Researcher: What is the target, and where on it does the antibody sit?

Modeller: It is a putative pterin-4-alpha-carbinolamine dehydratase from Roseobacteraceae, and the sequence may be only one domain of it.
Target sequence: MTESHSQSDLLDHKDLLAHMPKGWTLSETKDEMSKTFEFANFASAFGWMTHVALVSEKMNHHPQMLYTYRIVEATLTTHDAGGLTQKDIKLAHTMNEAAGHA
The site combines the stretch from Glu3 to His19 with Lys58, Met59, Asp80 to Gly82, and the helix carrying Gln86, Lys87, Ile89 and Lys90. Acidic residues (Asp9, Asp12, Asp15) crowd one side, lysines the other. Poses and binding changes alike are computed by a model that judges predicted interfaces; none of this is measured.

Researcher: The binder is an antibody Fv, each chain numbered sequentially from its first residue.
Starting heavy and light chains: VH: EVQLVQSGAEVKKPGASVKVSCKASGFDLTRRRIHWVRQRPGQGLEWIGWILQKKGEMMFDPKFQGKARITVDASISTAYLELSRLRSDDTAVYYCSRNNLDYWGQGTLVTVSS VL: AVVMTQTPLSLPVTLGQPASISCKSSQSLLQSDNMINLNWFQQRPGQSPKRLIYLVDYRSSGVPDRFSGSGSGTDFTLKISRVEAEDLGVYYCWQMLDGLATFGQGTKLEIK

Predicted complex (target, then binder):
Amino acid sequence: MTESHSQSDLLDHKDLLAHMPKGWTLSETKDEMSKTFEFANFASAFGWMTHVALVSEKMNHHPQMLYTYRIVEATLTTHDAGGLTQKDIKLAHTMNEAAGHA
Amino acid sequence: EVQLVQSGAEVKKPGASVKVSCKASGFDLTRRRIHWVRQRPGQGLEWIGWILQKKGEMMFDPKFQGKARITVDASISTAYLELSRLRSDDTAVYYCSRNNLDYWGQGTLVTVSS
Amino acid sequence: AVVMTQTPLSLPVTLGQPASISCKSSQSLLQSDNMINLNWFQQRPGQSPKRLIYLVDYRSSGVPDRFSGSGSGTDFTLKISRVEAEDLGVYYCWQMLDGLATFGQGTKLEIK
Repeated sequence: MTESHSQSDLLDHKDLLAHMPKGWTLSETKDEMSKTFEFANFASAFGWMTHVALVSEKMNHHPQMLYTYRIVEATLTTHDAGGLTQKDIKLAHTMNEAAGHA
Repeated sequence: EVQLVQSGAEVKKPGASVKVSCKASGFDLTRRRIHWVRQRPGQGLEWIGWILQKKGEMMFDPKFQGKARITVDASISTAYLELSRLRSDDTAVYYCSRNNLDYWGQGTLVTVSS
Repeated sequence: AVVMTQTPLSLPVTLGQPASISCKSSQSLLQSDNMINLNWFQQRPGQSPKRLIYLVDYRSSGVPDRFSGSGSGTDFTLKISRVEAEDLGVYYCWQMLDGLATFGQGTKLEIK
């Protein structure tokens, strides 16, 4: 897919703090945010990752995920903006909701 | 902290040009989309265009193509709107704003009269 | 170009009662990334516009929770659960799609 213009704007630190979903933490450089998700078992973690992958593809916005058994470390950023945008916030909310984390 | 401060009111004759400035503080204006919007007396808001300096991108509403120019002087953190071939119906308050219009300048009245 | 049509253009209200403003787009605002860049603005007399809602339903910092946005596709709504005197003014919807933006005509909220 080819995009002619940037679709999302770079967020302020204030906006990030006001809208950052529960359990996500901002990197020291403030250009990434991350959260560790822990599941009851392998199947739950893999099912959750599969759901996130489908949403990510629909959004054309993909997280970094480090998967170990039932623990997934997720990291979000918008590379073409050089930091965090509303795409990151939206995907983080979706990841929380799919895990039952509100 | 985030501020957009615009230049003062202008009075111009038809056919002239005007250049309105918008000085940004509290953020790097080259990394965020800067928009220009006008409001004619007693009327609604009209989007003019935007610039994203770092990516070298800009867009204009078709009715302002060739009439409006948006530029940035990064050394003084200032964006400009230049309007050419002014007509009386270009009389309006002109606003600058950033990103998806989250912060706004105070507006600059441009009056075009003979 | 996307045309944004607001209804009503004038909305008389009784203080303390709910108000609802509709905005319709001439085409779907759904972007390829499944996001919708649709905002609502309030302009009080003599002031610059102020963003109330962005991305359909996100409330801007400092905006009271009596304001909410909703909608999808081409139909969008701004709701005020209980109108207060300070809510009087003109409300605009705004969209950006493929880098091109447009405002609705505005809705004047006034006391009945």
The first step is light-chain Y58F. Tyr58, in CDR-L2, only grazes His19, Gln86, Ile89, Lys90 and His93. Does the variant still hold onto the target as well as before?

Modeller: Yes, and even better, by prediction, so it becomes the best design so far. Phe58 now packs against His19 and Gln86, perhaps because a ring without its hydroxyl is happier buried. Elsewhere, heavy-chain Tyr103 reaches Asp12 and light-chain Arg51 pairs with Asp15, while heavy-chain Arg32 gives up its salt bridge to Asp12.

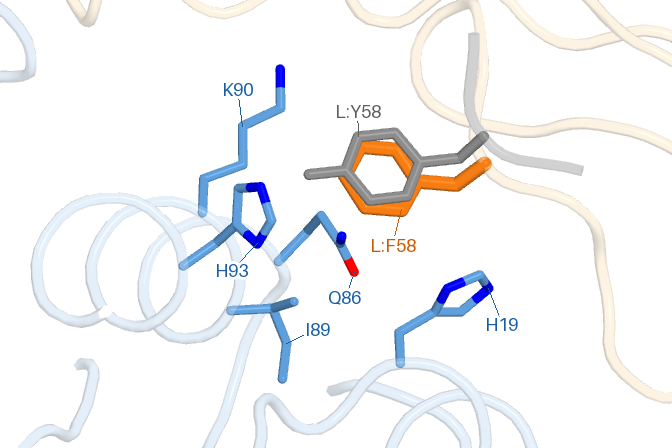
Light-chain Y58F, with the old side chain gray, the new one orange and target residues such as His19 and Gln86 blue. Here and below, any dashes link polar atoms that lie close in one sampled model; the text follows the consensus of the predictions, so the two can differ.

Researcher: Next come heavy-chain L52W/R98N and light-chain S61K together. Leu52 (CDR-H2) has no steady contact, Arg98 (CDR-H3) forms a salt bridge with Asp12, and Ser61 (CDR-L2) packs on Lys14 and bonds to Asp15 through its backbone. Should this be considered a downgrade?

Modeller: Yes, a large one, the model predicts, so the best design so far stands. No trustworthy pose comes out, so there are no new contacts to read. One plausible factor is charge: Asn98 cannot pair with Asp12, and Lys61 would sit near Lys14. The three mutations can't be separated.

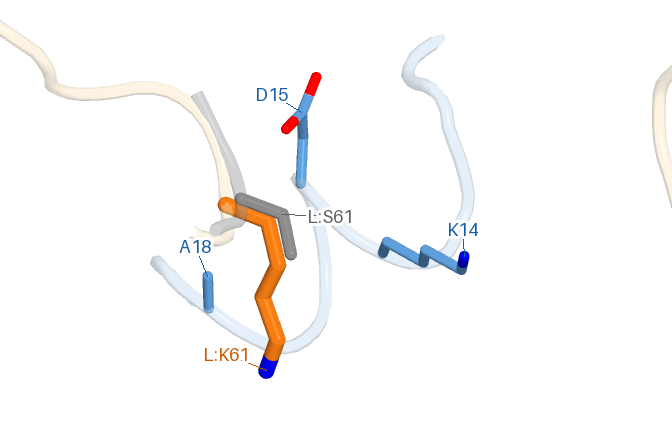
Light-chain S61K laid onto the earlier design's pose, near target Lys14, Asp15 and Ala18.

Researcher: Now heavy-chain M58L with light-chain M35E. Met58, in CDR-H2, has no steady contact; Met35, in CDR-L1, packs on Gln86 and Lys90. Would this hurt how the binder sticks?

Modeller: No, it should help, on the model's reckoning, and both mutations are carried forward. Glu35 forms a salt bridge with Lys90 and packs on Lys87; Leu58 still makes no steady contact. Light-chain Asn34 stops packing on Lys58. A negative charge probably suits this lysine-rich patch, though the step doesn't isolate M35E.

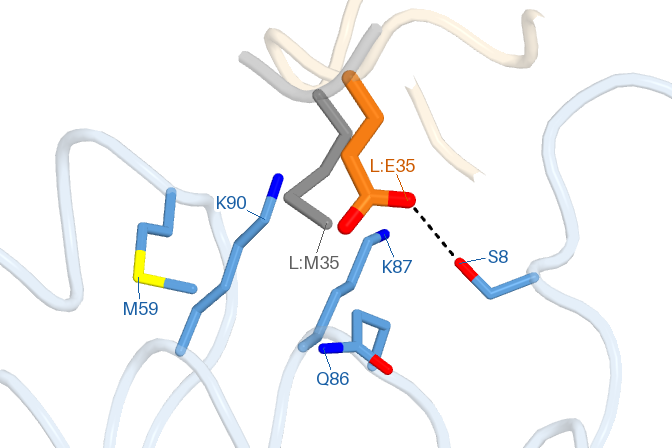
Light-chain M35E, facing target Gln86, Lys87 and Lys90.

Researcher: Then heavy-chain R31K/E57K/N99G. Arg31 (CDR-H1) packs on Leu10 and its side chain bonds to Gly82's backbone. Glu57 (CDR-H2) packs on and hydrogen-bonds to Ser4. Asn99 (CDR-H3) packs on Asp9 and bonds to Leu10's backbone. Stronger or weaker candidate?

Modeller: Weaker, it seems from the prediction, so none is kept. The pose shifts, and the new residues make only slight contact: Lys31 with Leu10, Lys57 with Glu3, Gly99 with Asp9. Light-chain Gln31 gains Gln7 and Glu35 gains a bond to Gln86, but Phe58 no longer packs on Gln86. Glycine has no side chain to replace asparagine's contacts, which may be part of the loss.

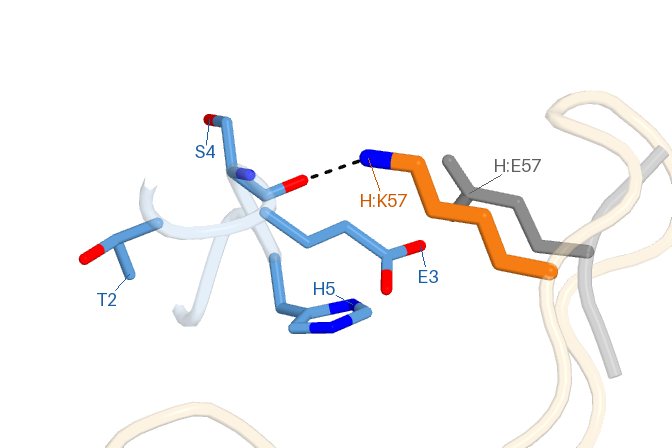
Heavy-chain E57K, near target Glu3, Ser4 and His5.

Researcher: The next step is light-chain N34R/Y54F/L55Y. Asn34 (CDR-L1) bonds to Lys58's backbone, Tyr54 (framework, beside CDR-L2) packs on Asp15 and hydrogen-bonds to Gln86, and Leu55 (CDR-L2) packs on Gln86. A gain or a loss?

Modeller: Seemingly a gain, and a large one as predicted; all three go into the best design so far. Arg34 keeps the bond to Lys58's backbone and Tyr55 still packs on Gln86. Phe54 trades its Gln86 bond for packing on Leu11, a greasy pairing that may help. Glu35 now bonds to and packs on Gln86, and heavy-chain Arg33 packs on Asp9, while Arg31 leaves Leu10. This step alone can't divide the credit.

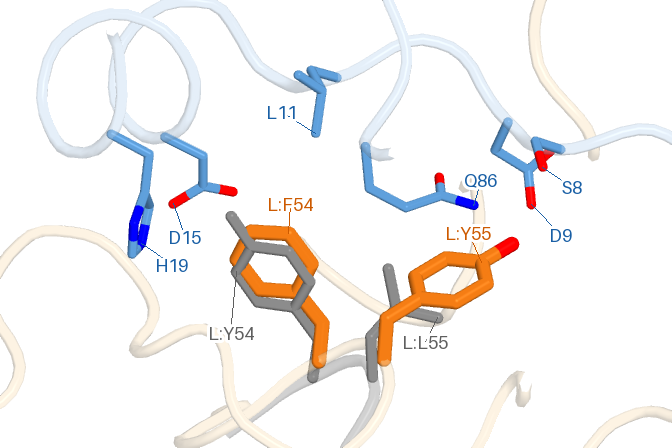
Light-chain Y54F/L55Y, near target Leu11, Asp15 and Gln86.

Researcher: Consider light-chain Q31H/D33H/F54S. In CDR-L1, Gln31 just brushes Ser6, and Asp33 packs on Lys87 and forms a salt bridge with it. Phe54 packs on Leu11 and Asp15. Does the variant hold on as well?

Modeller: No, it is predicted to hold on far less well, and the best design so far stays put. The model can't place this variant reliably, so its contacts are unknown. Losing Asp33's negative charge opposite Lys87 is a likely contributor, but three mutations are mixed here.

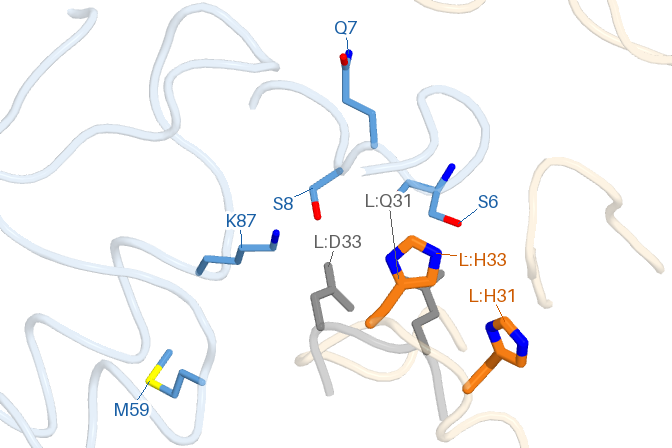
Light-chain Q31H/D33H laid onto the earlier design's pose, near target Ser6, Met59 and Lys87.

Researcher: Heavy-chain R32Y comes alone. Arg32, in CDR-H1, uses its side chain to bond to the backbone of Leu10 and Leu11. Is this a downgrade?

Modeller: No, essentially a lateral move in the predictions, so Arg32 stays. Tyr32 packs on Leu10 instead, and that aromatic contact may offset the lost hydrogen bonds. Nearby, Arg31 regains Leu10, while Arg33 loses Gln7's backbone and its packing on Asp9, and Trp50 comes off His5.

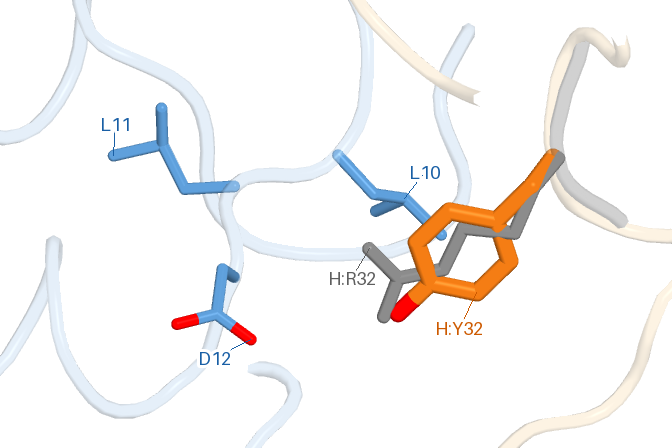
Heavy-chain R32Y, near target Leu10, Leu11 and Asp12.

Researcher: What about light-chain F54Y, with Phe54 packing on Leu11 and Asp15? Would it hurt?

Modeller: Yes, it's predicted to hurt, and badly, so Phe54 remains. Tyr54 packs on Asp15 and His19 but no longer on Leu11, and Glu35 loses Gln86. The added hydroxyl probably suits this greasy spot poorly, though the contacts don't fully explain so large a drop. As a single mutation, it does show that phenylalanine matters here in the model.

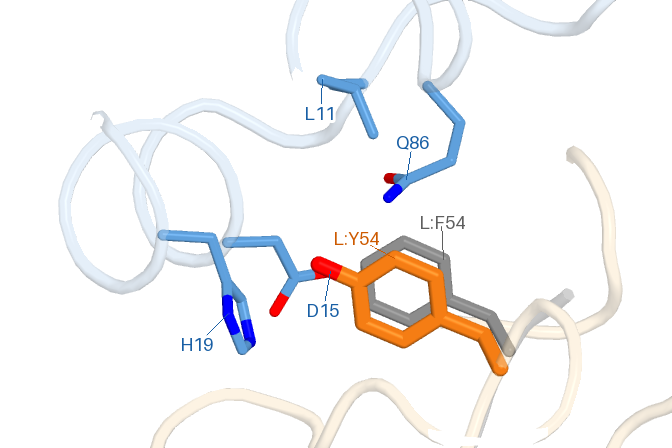
Light-chain F54Y, near target Leu11, Asp15 and His19.

Researcher: Next, heavy-chain E57A/N99P with light-chain F58Q. Glu57 bonds to Ser4 and packs on His5; Asn99 packs on Asp9 and bonds to Leu10's backbone; Phe58 packs on His19, Gln86, Ile89 and Lys90. Stronger or weaker?

Modeller: Much weaker, the model suggests, so nothing is kept. Ala57 touches nothing steadily, Pro99 keeps only Asp9, and Gln58 is left with His19, which it packs on and hydrogen-bonds to. Heavy-chain Lys55 also loses Gln7 and Asp80's backbone. Swapping an aromatic ring for a polar chain may cost packing, but no single mutation can be blamed.

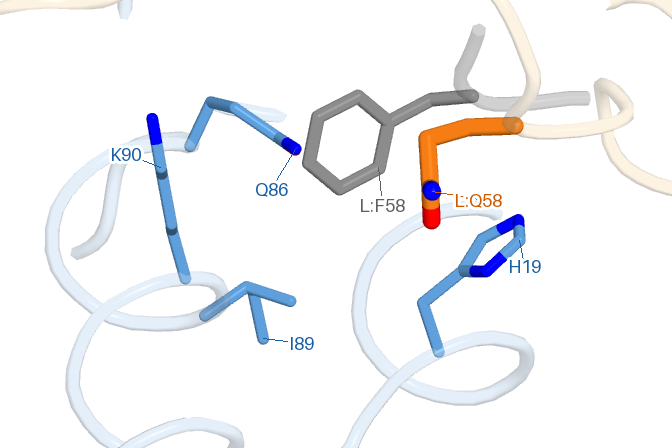
Light-chain F58Q, near target His19, Gln86, Ile89 and Lys90.

Researcher: Then light-chain F58M/S61G. Phe58 has the same four partners, and Ser61 packs on Lys14 and bonds to Asp15 through its backbone. Gain or loss?

Modeller: Seemingly a loss, by prediction, so both originals stay. Met58 keeps His19, Gln86 and Ile89 but drops Lys90. Gly61 keeps the backbone bond yet, lacking a side chain, no longer packs on Lys14. Either change could contribute.

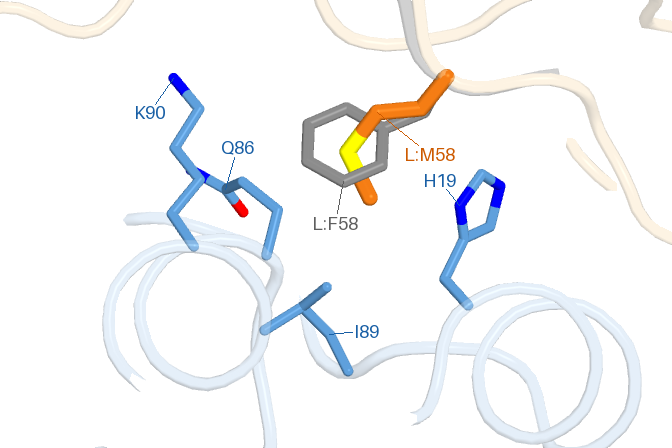
Light-chain F58M, near target His19, Gln86, Ile89 and Lys90.

Researcher: Now heavy-chain R33D with light-chain R59M. Arg33, in CDR-H1, bonds to Gln7's backbone, packs on Asp9 and forms a salt bridge with it. Arg59, in CDR-L2, bonds to His19 through its own backbone. Does the variant hold on as well?

Modeller: No, less well, according to the model, and the best design so far is unchanged. Asp33 packs on Gln7 and bonds to Ser8's backbone, but the salt bridge is gone; a negative charge is presumably a poor match for Asp9. Met59 keeps the backbone bond to His19. The two mutations remain unseparated.

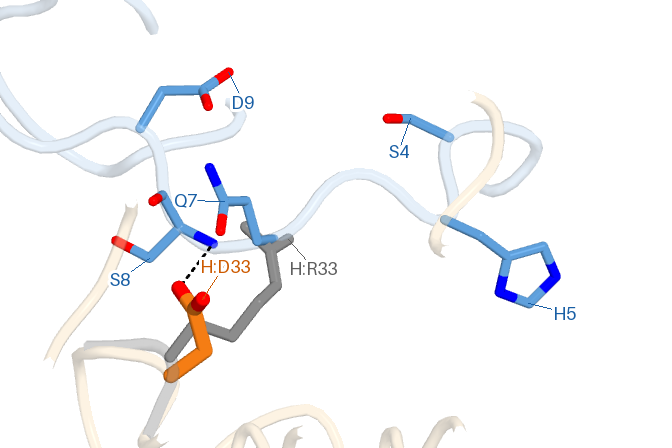
Heavy-chain R33D, near target Gln7, Ser8 and Asp9.

Researcher: Light-chain Y55L/R59S follows. Tyr55 packs on Gln86, and Arg59 makes that backbone bond to His19. Should it be considered a downgrade?

Modeller: Yes, a predicted downgrade, so neither is adopted. Oddly, both new residues keep those contacts. The losses lie elsewhere: Trp50 from His5, Tyr103's hydrogen bond to Asp12, and Phe58 from Gln86. Why these mutations would cause them isn't clear from the contacts.

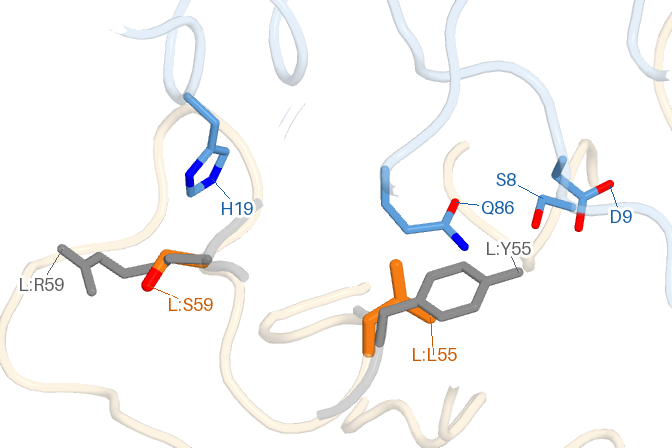
Light-chain Y55L/R59S, near target His19 and Gln86.

Researcher: Take heavy-chain R32H with light-chain R34Q/E35N. Arg32 bonds to the backbone of Leu10 and Leu11, Arg34 to that of Lys58. Glu35 bonds to Gln86, packs on Gln86, Lys87 and Lys90, and forms a salt bridge with Lys90. Would this hurt?

Modeller: No, likely no real effect, the model predicts, so the best design so far stays as it is. His32 packs on Leu10, Gln34 packs on Lys58 and bonds to Lys90 through its backbone, and Asn35 keeps only the Gln86 bond. The new contacts may compensate for the lost charge pair, but opposing effects could be hidden in the mix.

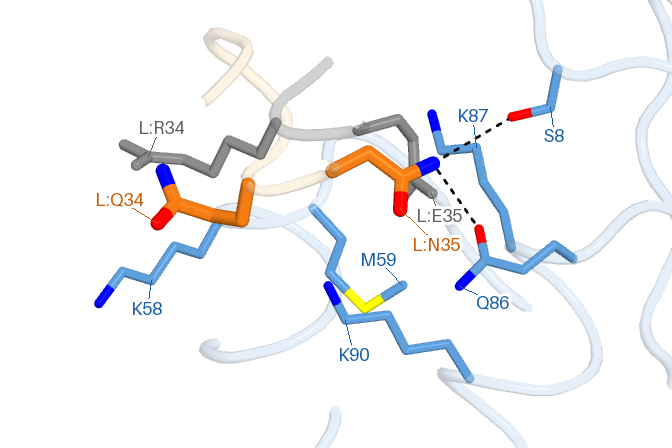
Light-chain R34Q/E35N, near target Lys58, Gln86 and Lys90.

Researcher: Light-chain R59N is a single mutation, at the residue whose backbone bonds to His19. Stronger or weaker?

Modeller: Neither; it seems equivalent in the predictions, and Arg59 stays. Asn59 makes the same bond, which fits a contact made by backbone rather than side chain. Some heavy-chain contacts with Ser4 and His5 disappear without a visible penalty.

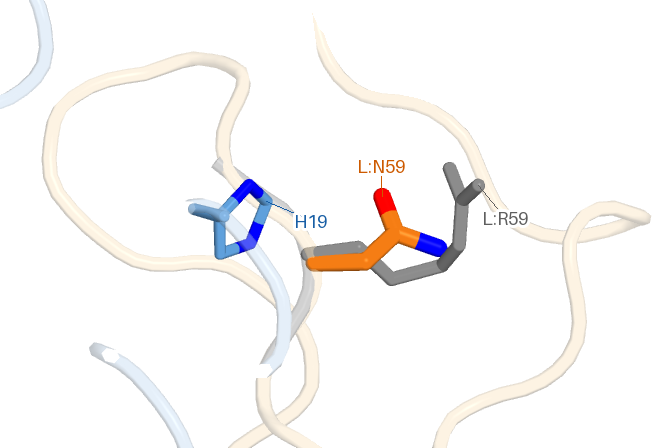
Light-chain R59N, beside target His19.

Researcher: Next, heavy-chain N99E with light-chain D33I. Asn99 packs on Asp9 and bonds to Leu10's backbone; Asp33 packs on and forms a salt bridge with Lys87. Gain or loss?

Modeller: Seemingly a loss, as modelled, so neither is kept. Glu99 packs on Asp9 and Leu10 but brings like charge close to Asp9. Ile33 packs on Asn60 and Lys87 without a salt bridge, and Glu35 loses its own with Lys90. Poorer charge matching is the likely theme, with the shares unknown.

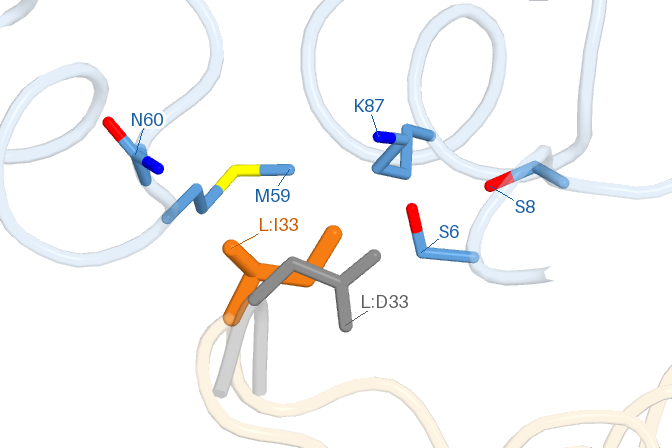
Light-chain D33I, near target Met59, Asn60 and Lys87.

Researcher: And heavy-chain R32S/N100G with light-chain S60R? Arg32 bonds to the backbone of Leu10 and Leu11; Asn100 (CDR-H3) and Ser60 (CDR-L2) merely skim Asp9 and Asp15. Does it hold on as well?

Modeller: No, the prediction is that it holds on less well, so the best design so far stands. Ser32 makes no steady contact, while Gly100 and Arg60 skim the same residues as before. Serine is probably too small to replace arginine's contacts, though the other two mutations cloud the picture.

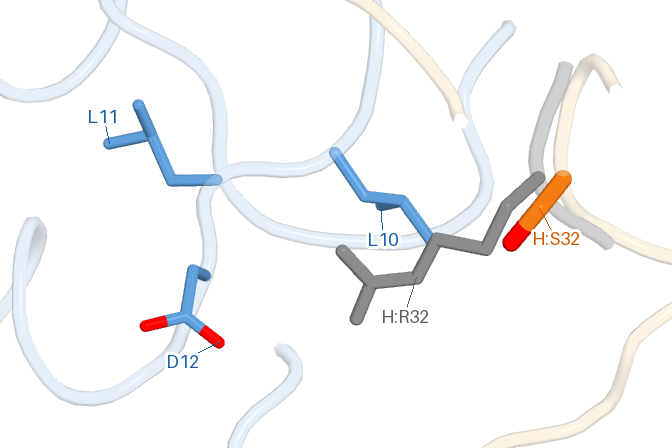
Heavy-chain R32S, near target Leu10, Leu11 and Asp12.

Researcher: Which design comes out on top overall?

Modeller: The one carrying heavy-chain M58L and light-chain N34R/M35E/Y54F/L55Y/Y58F, predicted to bind far better than the start.
Final heavy and light chains: VH: EVQLVQSGAEVKKPGASVKVSCKASGFDLTRRRIHWVRQRPGQGLEWIGWILQKKGELMFDPKFQGKARITVDASISTAYLELSRLRSDDTAVYYCSRNNLDYWGQGTLVTVSS VL: AVVMTQTPLSLPVTLGQPASISCKSSQSLLQSDREINLNWFQQRPGQSPKRLIFYVDFRSSGVPDRFSGSGSGTDFTLKISRVEAEDLGVYYCWQMLDGLATFGQGTKLEIK

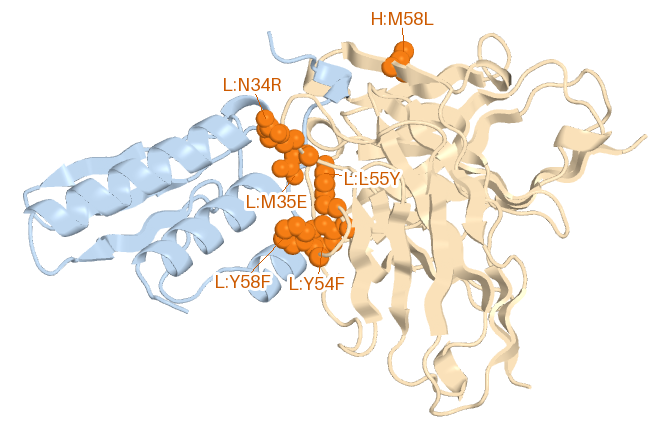
The whole final complex, target pale blue and binder pale orange, with side chains that differ from the start as orange spheres.

Researcher: So what does this target want from a binder?

Modeller: The predictions favor aromatic, nonpolar packing from the light chain. Position 54 wants phenylalanine, since tyrosine alone costs a lot. Position 58 also prefers phenylalanine: it beats tyrosine directly, and glutamine and methionine appear only in losing combinations. Tyrosine at 55 looks favorable, less certainly.

Charge should oppose charge. Heavy-chain Arg33 and Arg98 suit Asp9 and Asp12, and light-chain Asp33 suits Lys87; replacements there come only in weaker mixed variants. Glu35 fits the lysines but may not be essential, as asparagine sits in a variant that breaks even.

Heavy-chain Asn99 is best left alone: glycine, proline and glutamate all feature in losing mixtures, as do lysine and alanine at Glu57. Heavy-chain position 32 tolerates tyrosine and perhaps histidine, while serine is doubtful. Light-chain position 59 accepts asparagine, since its backbone makes the contact. Above all, avoid acid near Asp9, and polar groups where Phe54 meets Leu11.